The target is a peptidylprolyl isomerase, an enzyme that interconverts cis and trans peptide bonds preceding proline.

Target sequence: MFRTSITRIARFNQLTPSISTIRPFSQTVARMTIPSLPGLQVEVTQEGSGVETKRGDTIDVHYTGTLTDGKKFDSSRDRNSPLTFTVGSGQVIKGWDEGLLGMKVGEKRILTIAPALGYGARGVGGVIPPNATLIFDTELVAIK

The starting design is a 70-residue helical minibinder: ETAAEFYRRNPEAFVEYLVDAGLSEERARRIVRLLMRNSGIFKEFMFEMLLYNDNQLKKEVERIEELFEQ

Predicted structure:
Amino acid sequence: MFRTSITRIARFNQLTPSISTIRPFSQTVARMTIPSLPGLQVEVTQEGSGVETKRGDTIDVHYTGTLTDGKKFDSSRDRNSPLTFTVGSGQVIKGWDEGLLGMKVGEKRILTIAPALGYGARGVGGVIPPNATLIFDTELVAIK
Amino acid sequence: ETAAEFYRRNPEAFVEYLVDAGLSEERARRIVRLLMRNSGIFKEFMFEMLLYNDNQLKKEVERIEELFEQ
């Protein structure tokens, strides 16, 4: 170990502005595992901590669902009870099944879901119109 | 207005939703009648319904039907 030279070069080479500002908060790097799927946009709005969700995990999620005009169509928060489901297993609309992978407890995500990954041309009568883009403000409450 | 509030007030729309998901009209009317008579099960069903895809929705309908076949 060449103490001084390698230390300076390694220091410079590891010169992250993280010298104090970016050190291990590279947990934001976990955001780079955000799912990529045509028609799905995922924006992390609050970081969480701990392990990431994987396919087959049973998870508790709080959400508020709105249409692109801002009209709310559902919210677990109004019921004070998160939705429990097994992610990545084909139980829920595709946008959720993919958009909630790689998520940590306490993390919040806005999912913007094209109709093909939601309810398509059919919609949900009286609630979600045909060909609707869905916006979900989600929070991972627990991995069970 | 939530989906649960809407469909509780509009059972014919609920029948149509189930038909669109692939149930026969007769079966959809039967399950809606069962759910309207059992508010706790209705609540749980509607709590999950909007997030379920059609295949999972049909599985849940089957589970409810089995509960009432006894």

The site is a hydrophobic pocket lined by target Y63, L83, I93, W96 and F136, bordered by the target's G90–V92 and R122–I128 loops. All structures are computed, and every effect comes from comparing predicted interfaces rather than from measurement. Mutations always refer to the binder.

## Step 1: L50E and L51Y

Binder L50 contacts target D74 and V124 and hydrogen-bonds through its backbone to Y119, while binder L51 fills the pocket. Carrying L50E and L51Y, the binder is probably much weaker than the starting design. No reliable pose emerges. A carboxylate beside target D74 and a bulky ring in the pocket are both plausible, inseparable causes.

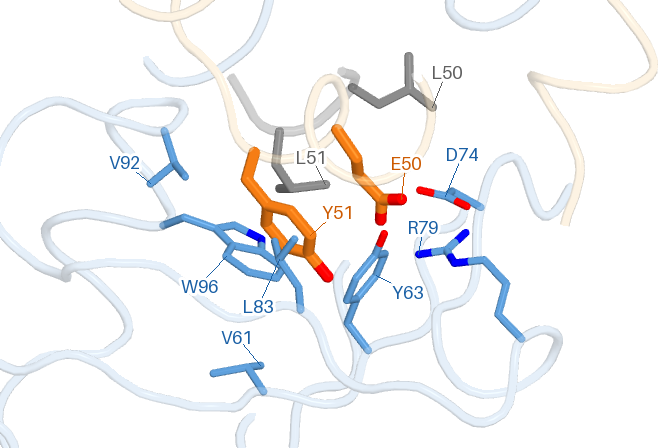
L50E and L51Y overlaid on the earlier pose near target Y63, D74 and W96, with old side chains gray, new ones orange and target residues blue. Throughout, dashed lines are the polar contacts of just the one model drawn; the text counts only contacts that most of the models share.

## Step 2: D20E

Binder D20 touches target R122 and makes a backbone hydrogen bond to it. D20E gives essentially no change in predicted binding. Glutamate keeps both contacts and the charge, so its extra length seems immaterial.

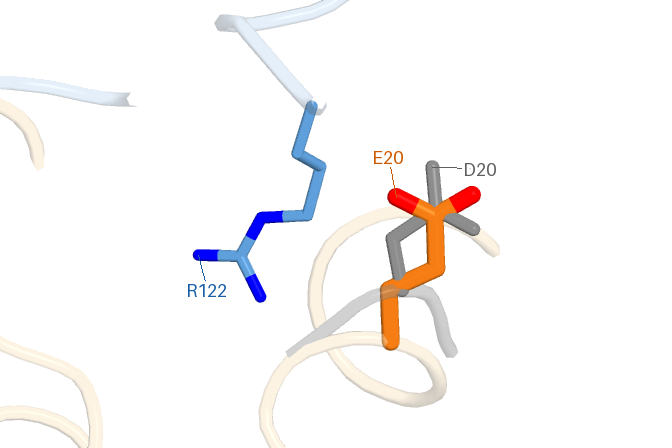
D20E beside target R122.

## Step 3: F47G and N53E

Binder F47 rests against target R79, and binder N53 hydrogen-bonds to the backbones of target G90 and Q91. After F47G and N53E, predicted binding improves greatly, and this design becomes the current lead.

G47 only grazes the pocket rim. E53 loses the G90 bond, keeps the Q91 bond and adds contact with target V92. Elsewhere, binder T2, F6 and Y52 gain contacts with target F73, V127 and L83, respectively. Removing the ring may let the binder seat more closely, but neither mutation is tested alone.

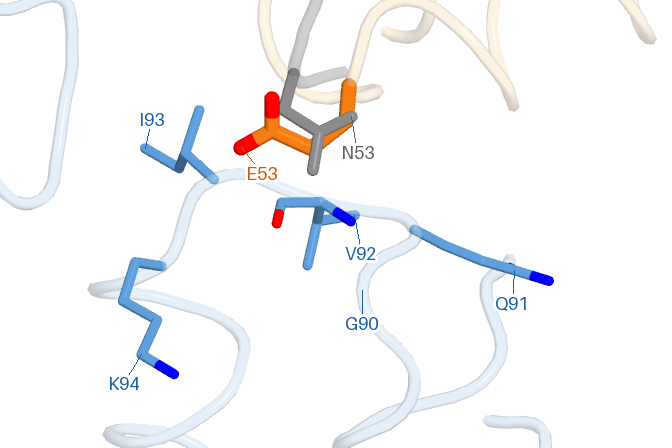
N53E beside target G90, Q91 and V92.

## Step 4: A13Y and L51I

Binder A13 has no steady target contact, whereas L51 sits in the pocket. Together, A13Y and L51I mark a predicted regression from the current lead. Y13 merely brushes target G125 and G126, and I51 trades side-chain contact with target I93 for V92. Branching nearer the backbone may fit the pocket less well, although Y13 could contribute.

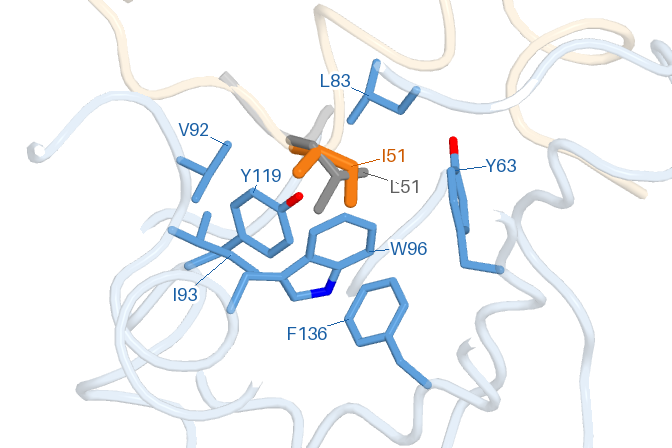
L51I among target Y63, V92, I93 and W96.

## Step 5: L51V and E53K

Binder L51 reaches target Y63 and I93 in the pocket, and binder E53 lies against target Q91 and V92. Applied together, L51V and E53K are predicted to be highly detrimental. V51 loses side-chain contact with Y63 and I93, while K53 shifts its packing from Q91 to I93. An underfilled pocket, the charge reversal or both may be responsible.

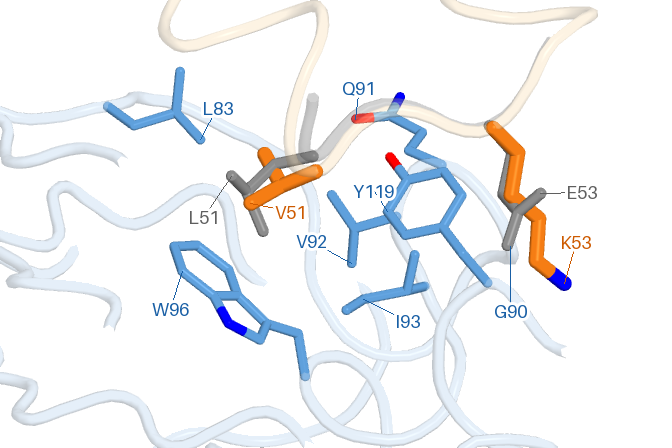
L51V and E53K near target Q91, V92, I93 and W96.

## Step 6: Y7F

Binder Y7 contacts target V124 and V127 and hydrogen-bonds to the G125 backbone. With Y7F, the binder is probably far weaker than the current lead. The ring keeps both valine contacts but the bond disappears, suggesting that the hydroxyl anchors this loop.

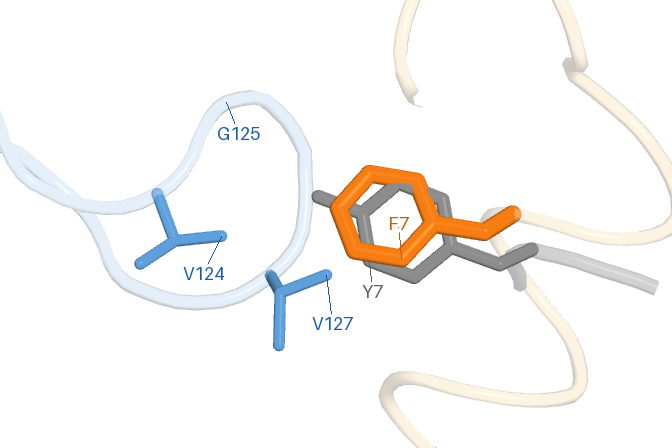
Y7F beside target V124, G125 and V127.

## Step 7: Y17E and E44V

Binder Y17 leans on target V124, and binder E44 hydrogen-bonds to target S81. Y17E with E44V yields a much worse predicted binder. The pose shifts, leaving E17 faintly touching target I6 and R8 and V44 without a steady partner. Losing the S81 bond may loosen the binder, but this step cannot separate the mutations.

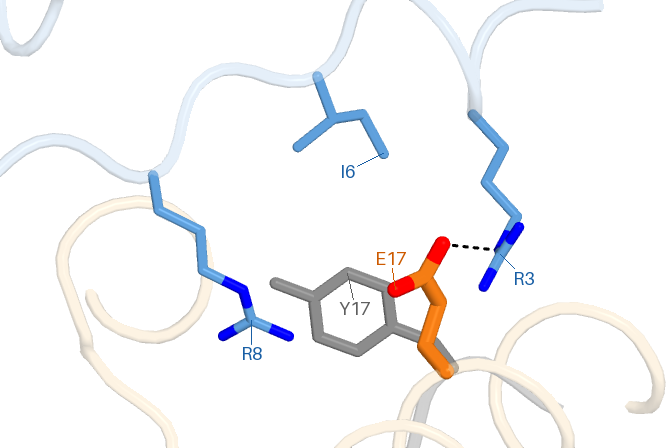
Y17E near target R3, I6 and R8, with the old binder overlaid on the new pose.

## Step 8: F6I

Binder F6 covers target G126 and V127. Modelled binding deteriorates sharply after F6I. Isoleucine touches the same residues, but binder Y52 loses its contacts with target L83 and T84, and a few others form. A flat ring may suit this glycine-rich loop better, though the contacts do not explain so large an effect.

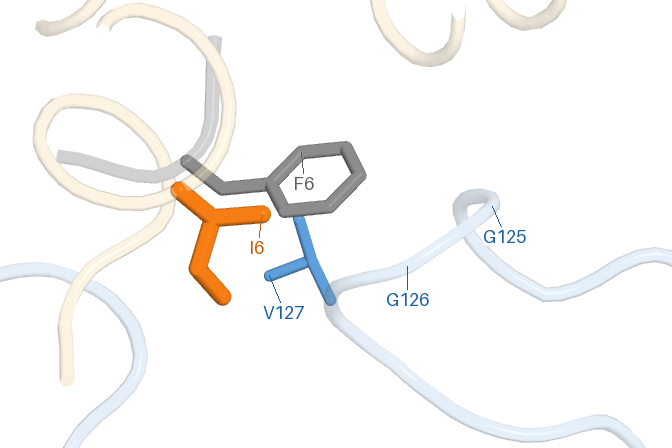
F6I beside target G125, G126 and V127.

## Step 9: E1Q

Binder E1 lies at the fringe of target K72 and F73. E1Q represents a large predicted setback relative to the current lead. The variant cannot be placed with confidence. Lost attraction to K72 is conceivable, but such faint contacts leave the result unexplained.

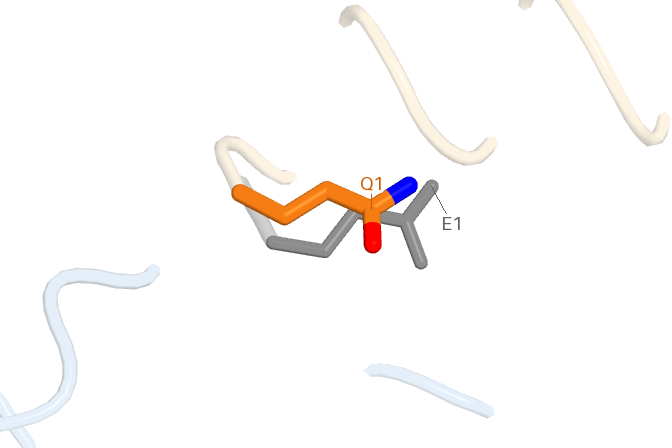
E1Q overlaid on the earlier pose, with no target residue close enough to draw.

## Step 10: D20E

In the current lead, binder D20 only skims target R122. Applied here, D20E is predicted to be neutral. E20 is equally peripheral, consistent with a position that accepts either acid.

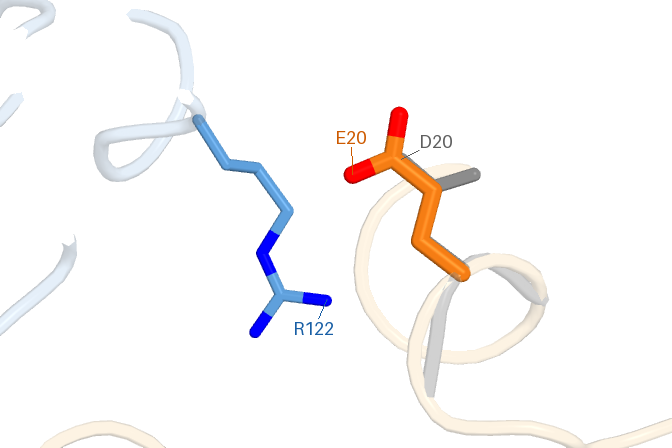
D20E near target R122.

## Step 11: A3I and L50I

Binder A3 touches target V127 and shares a backbone hydrogen bond with target F73, while binder L50 lies against target D74 and V124. Carrying A3I and L50I, the binder is probably much weaker. Both isoleucines add contacts, I3 with target F73, V124 and I128, and I50 with target F73 and Y119, yet binder Y52 loses its bond to target T84. The additions may reflect crowding by either residue rather than better fit.

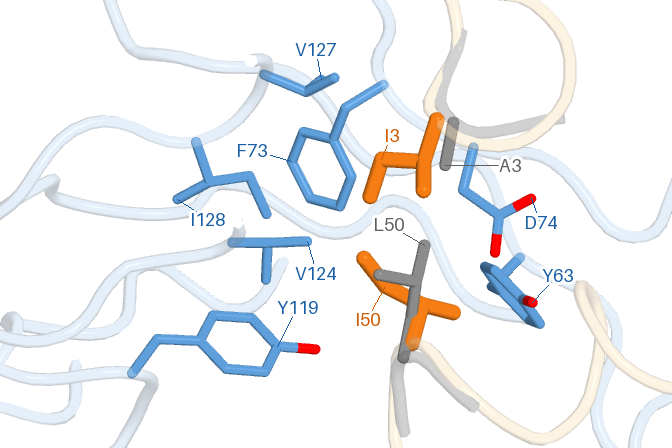
A3I and L50I among target F73, Y119, V124 and I128.

## Step 12: Y17E

Binder Y17 contacts only target V124. Y17E alone gives a better predicted binder, which becomes the current lead. E17 retains that contact, forms a salt bridge with target R122 and hydrogen-bonds to the target G125 backbone. These polar pairings apparently outweigh binder Y7's lost contact with V124. The loss in step 7 therefore probably comes from E44V or the combination.

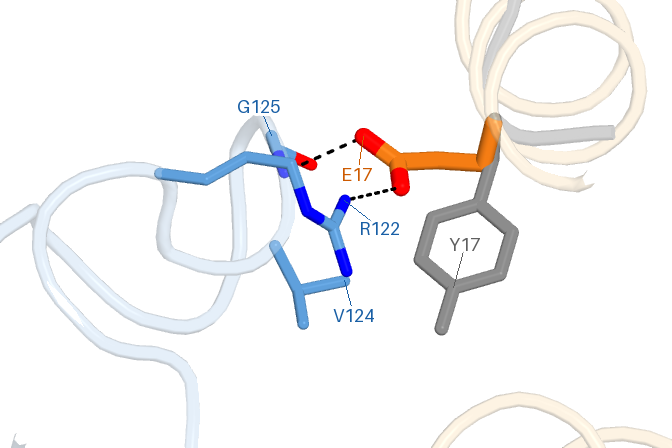
Y17E beside target R122, V124 and G125.

## Step 13: Y52E

Binder Y52 nestles against target L83 and V92 and hydrogen-bonds to the T84 backbone. Predicted binding falls steeply after Y52E. No dependable pose remains, probably because a carboxylate is a poor substitute for a ring against these hydrophobic side chains.

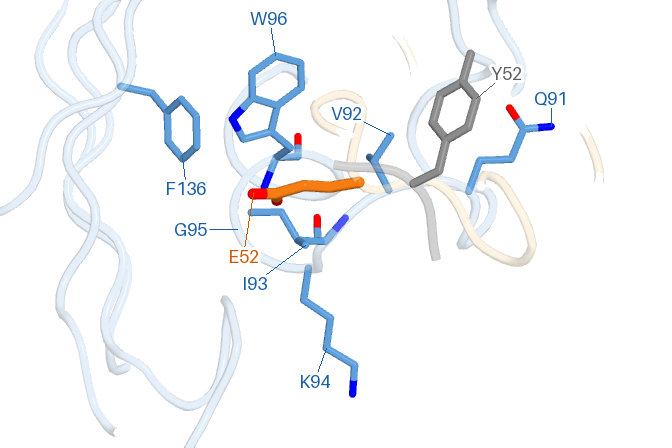
Y52E overlaid on the earlier pose near target Q91, V92 and I93.

## Step 14: G47P

Binder G47 makes only glancing contact with target Y63, D74, R79 and L83. G47P is a predicted regression from the current lead. Proline presses against R79 and L83, but binder K43 and E44 lose their hydrogen bonds to target R79 and S81, and the E17 salt bridge breaks. Its bulk, or its missing amide hydrogen, may disturb how the helix sits.

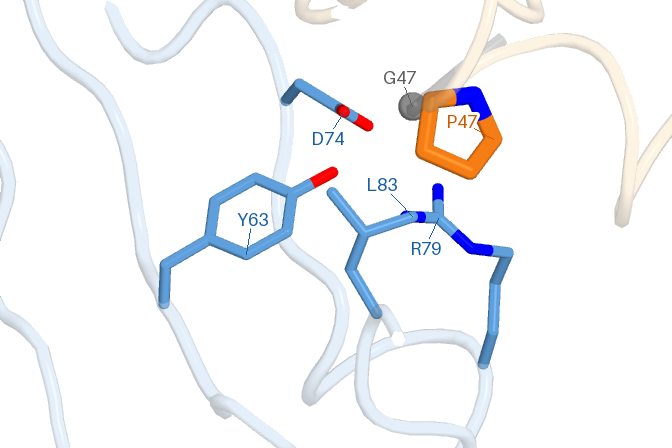
G47P near target Y63, D74, R79 and L83.

## Step 15: Y52F

Binder Y52 offers its ring to target L83 and V92 and its hydroxyl to T84. Y52F is expected to be about neutral for binding, and the current lead stands. F52 keeps the packing without the hydrogen bond, so the ring appears to matter more than the hydroxyl.

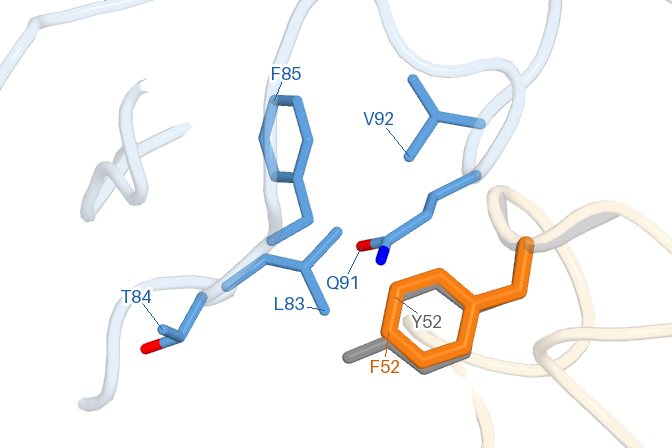
Y52F beside target L83, T84 and V92.

## Step 16: L51F

Binder L51 occupies the pocket and shares a backbone hydrogen bond with target I93. With L51F, the binder is probably far weaker than the current lead. The ring touches the same pocket residues plus target V92, but the I93 bond is lost, as is binder E53's contact with V92. Phenylalanine seems too large to fit without displacing the backbone.

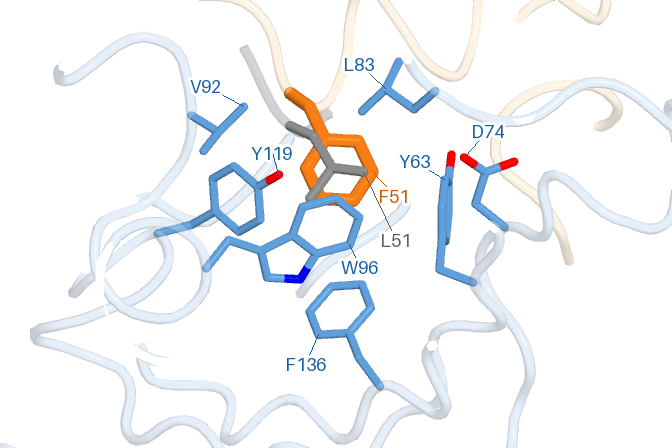
L51F among target Y63, L83, W96 and F136.

## What the predictions favor

The best design carries Y17E, F47G and N53E. It is predicted to bind far better than the starting design, with a confidently modelled interface.

Final sequence: ETAAEFYRRNPEAFVEELVDAGLSEERARRIVRLLMRNSGIFKEFMGEMLLYEDNQLKKEVERIEELFEQ

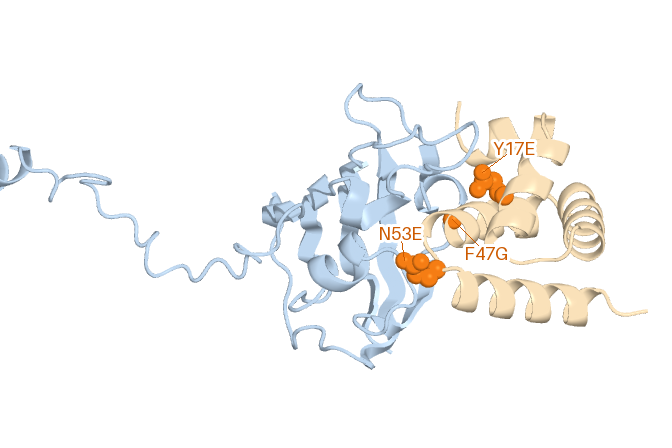
The final complex, with the target pale blue, the binder pale orange and side chains that differ from the start as orange spheres.

The predictions favor leucine at binder position 51, filling the pocket while its backbone bonds to target I93, and an aromatic ring at 52 against target L83 and V92. Along the target's R122–I128 loop, they favor binder F6, Y7 with its hydroxyl, and glutamate at 17 paired with target R122. Binder G47 and E53 are favored as a pair. Binder A3, E44 and L50 are best retained, although each is changed only alongside another mutation, as is E1, whose role is unexplained. Position 20 accepts either acid.

The predictions disfavor phenylalanine at binder position 51 and, less certainly, tyrosine, isoleucine or valine there. They also disfavor an acid at 52 and proline at 47. Added contacts appear to offer little when they displace existing hydrogen bonds.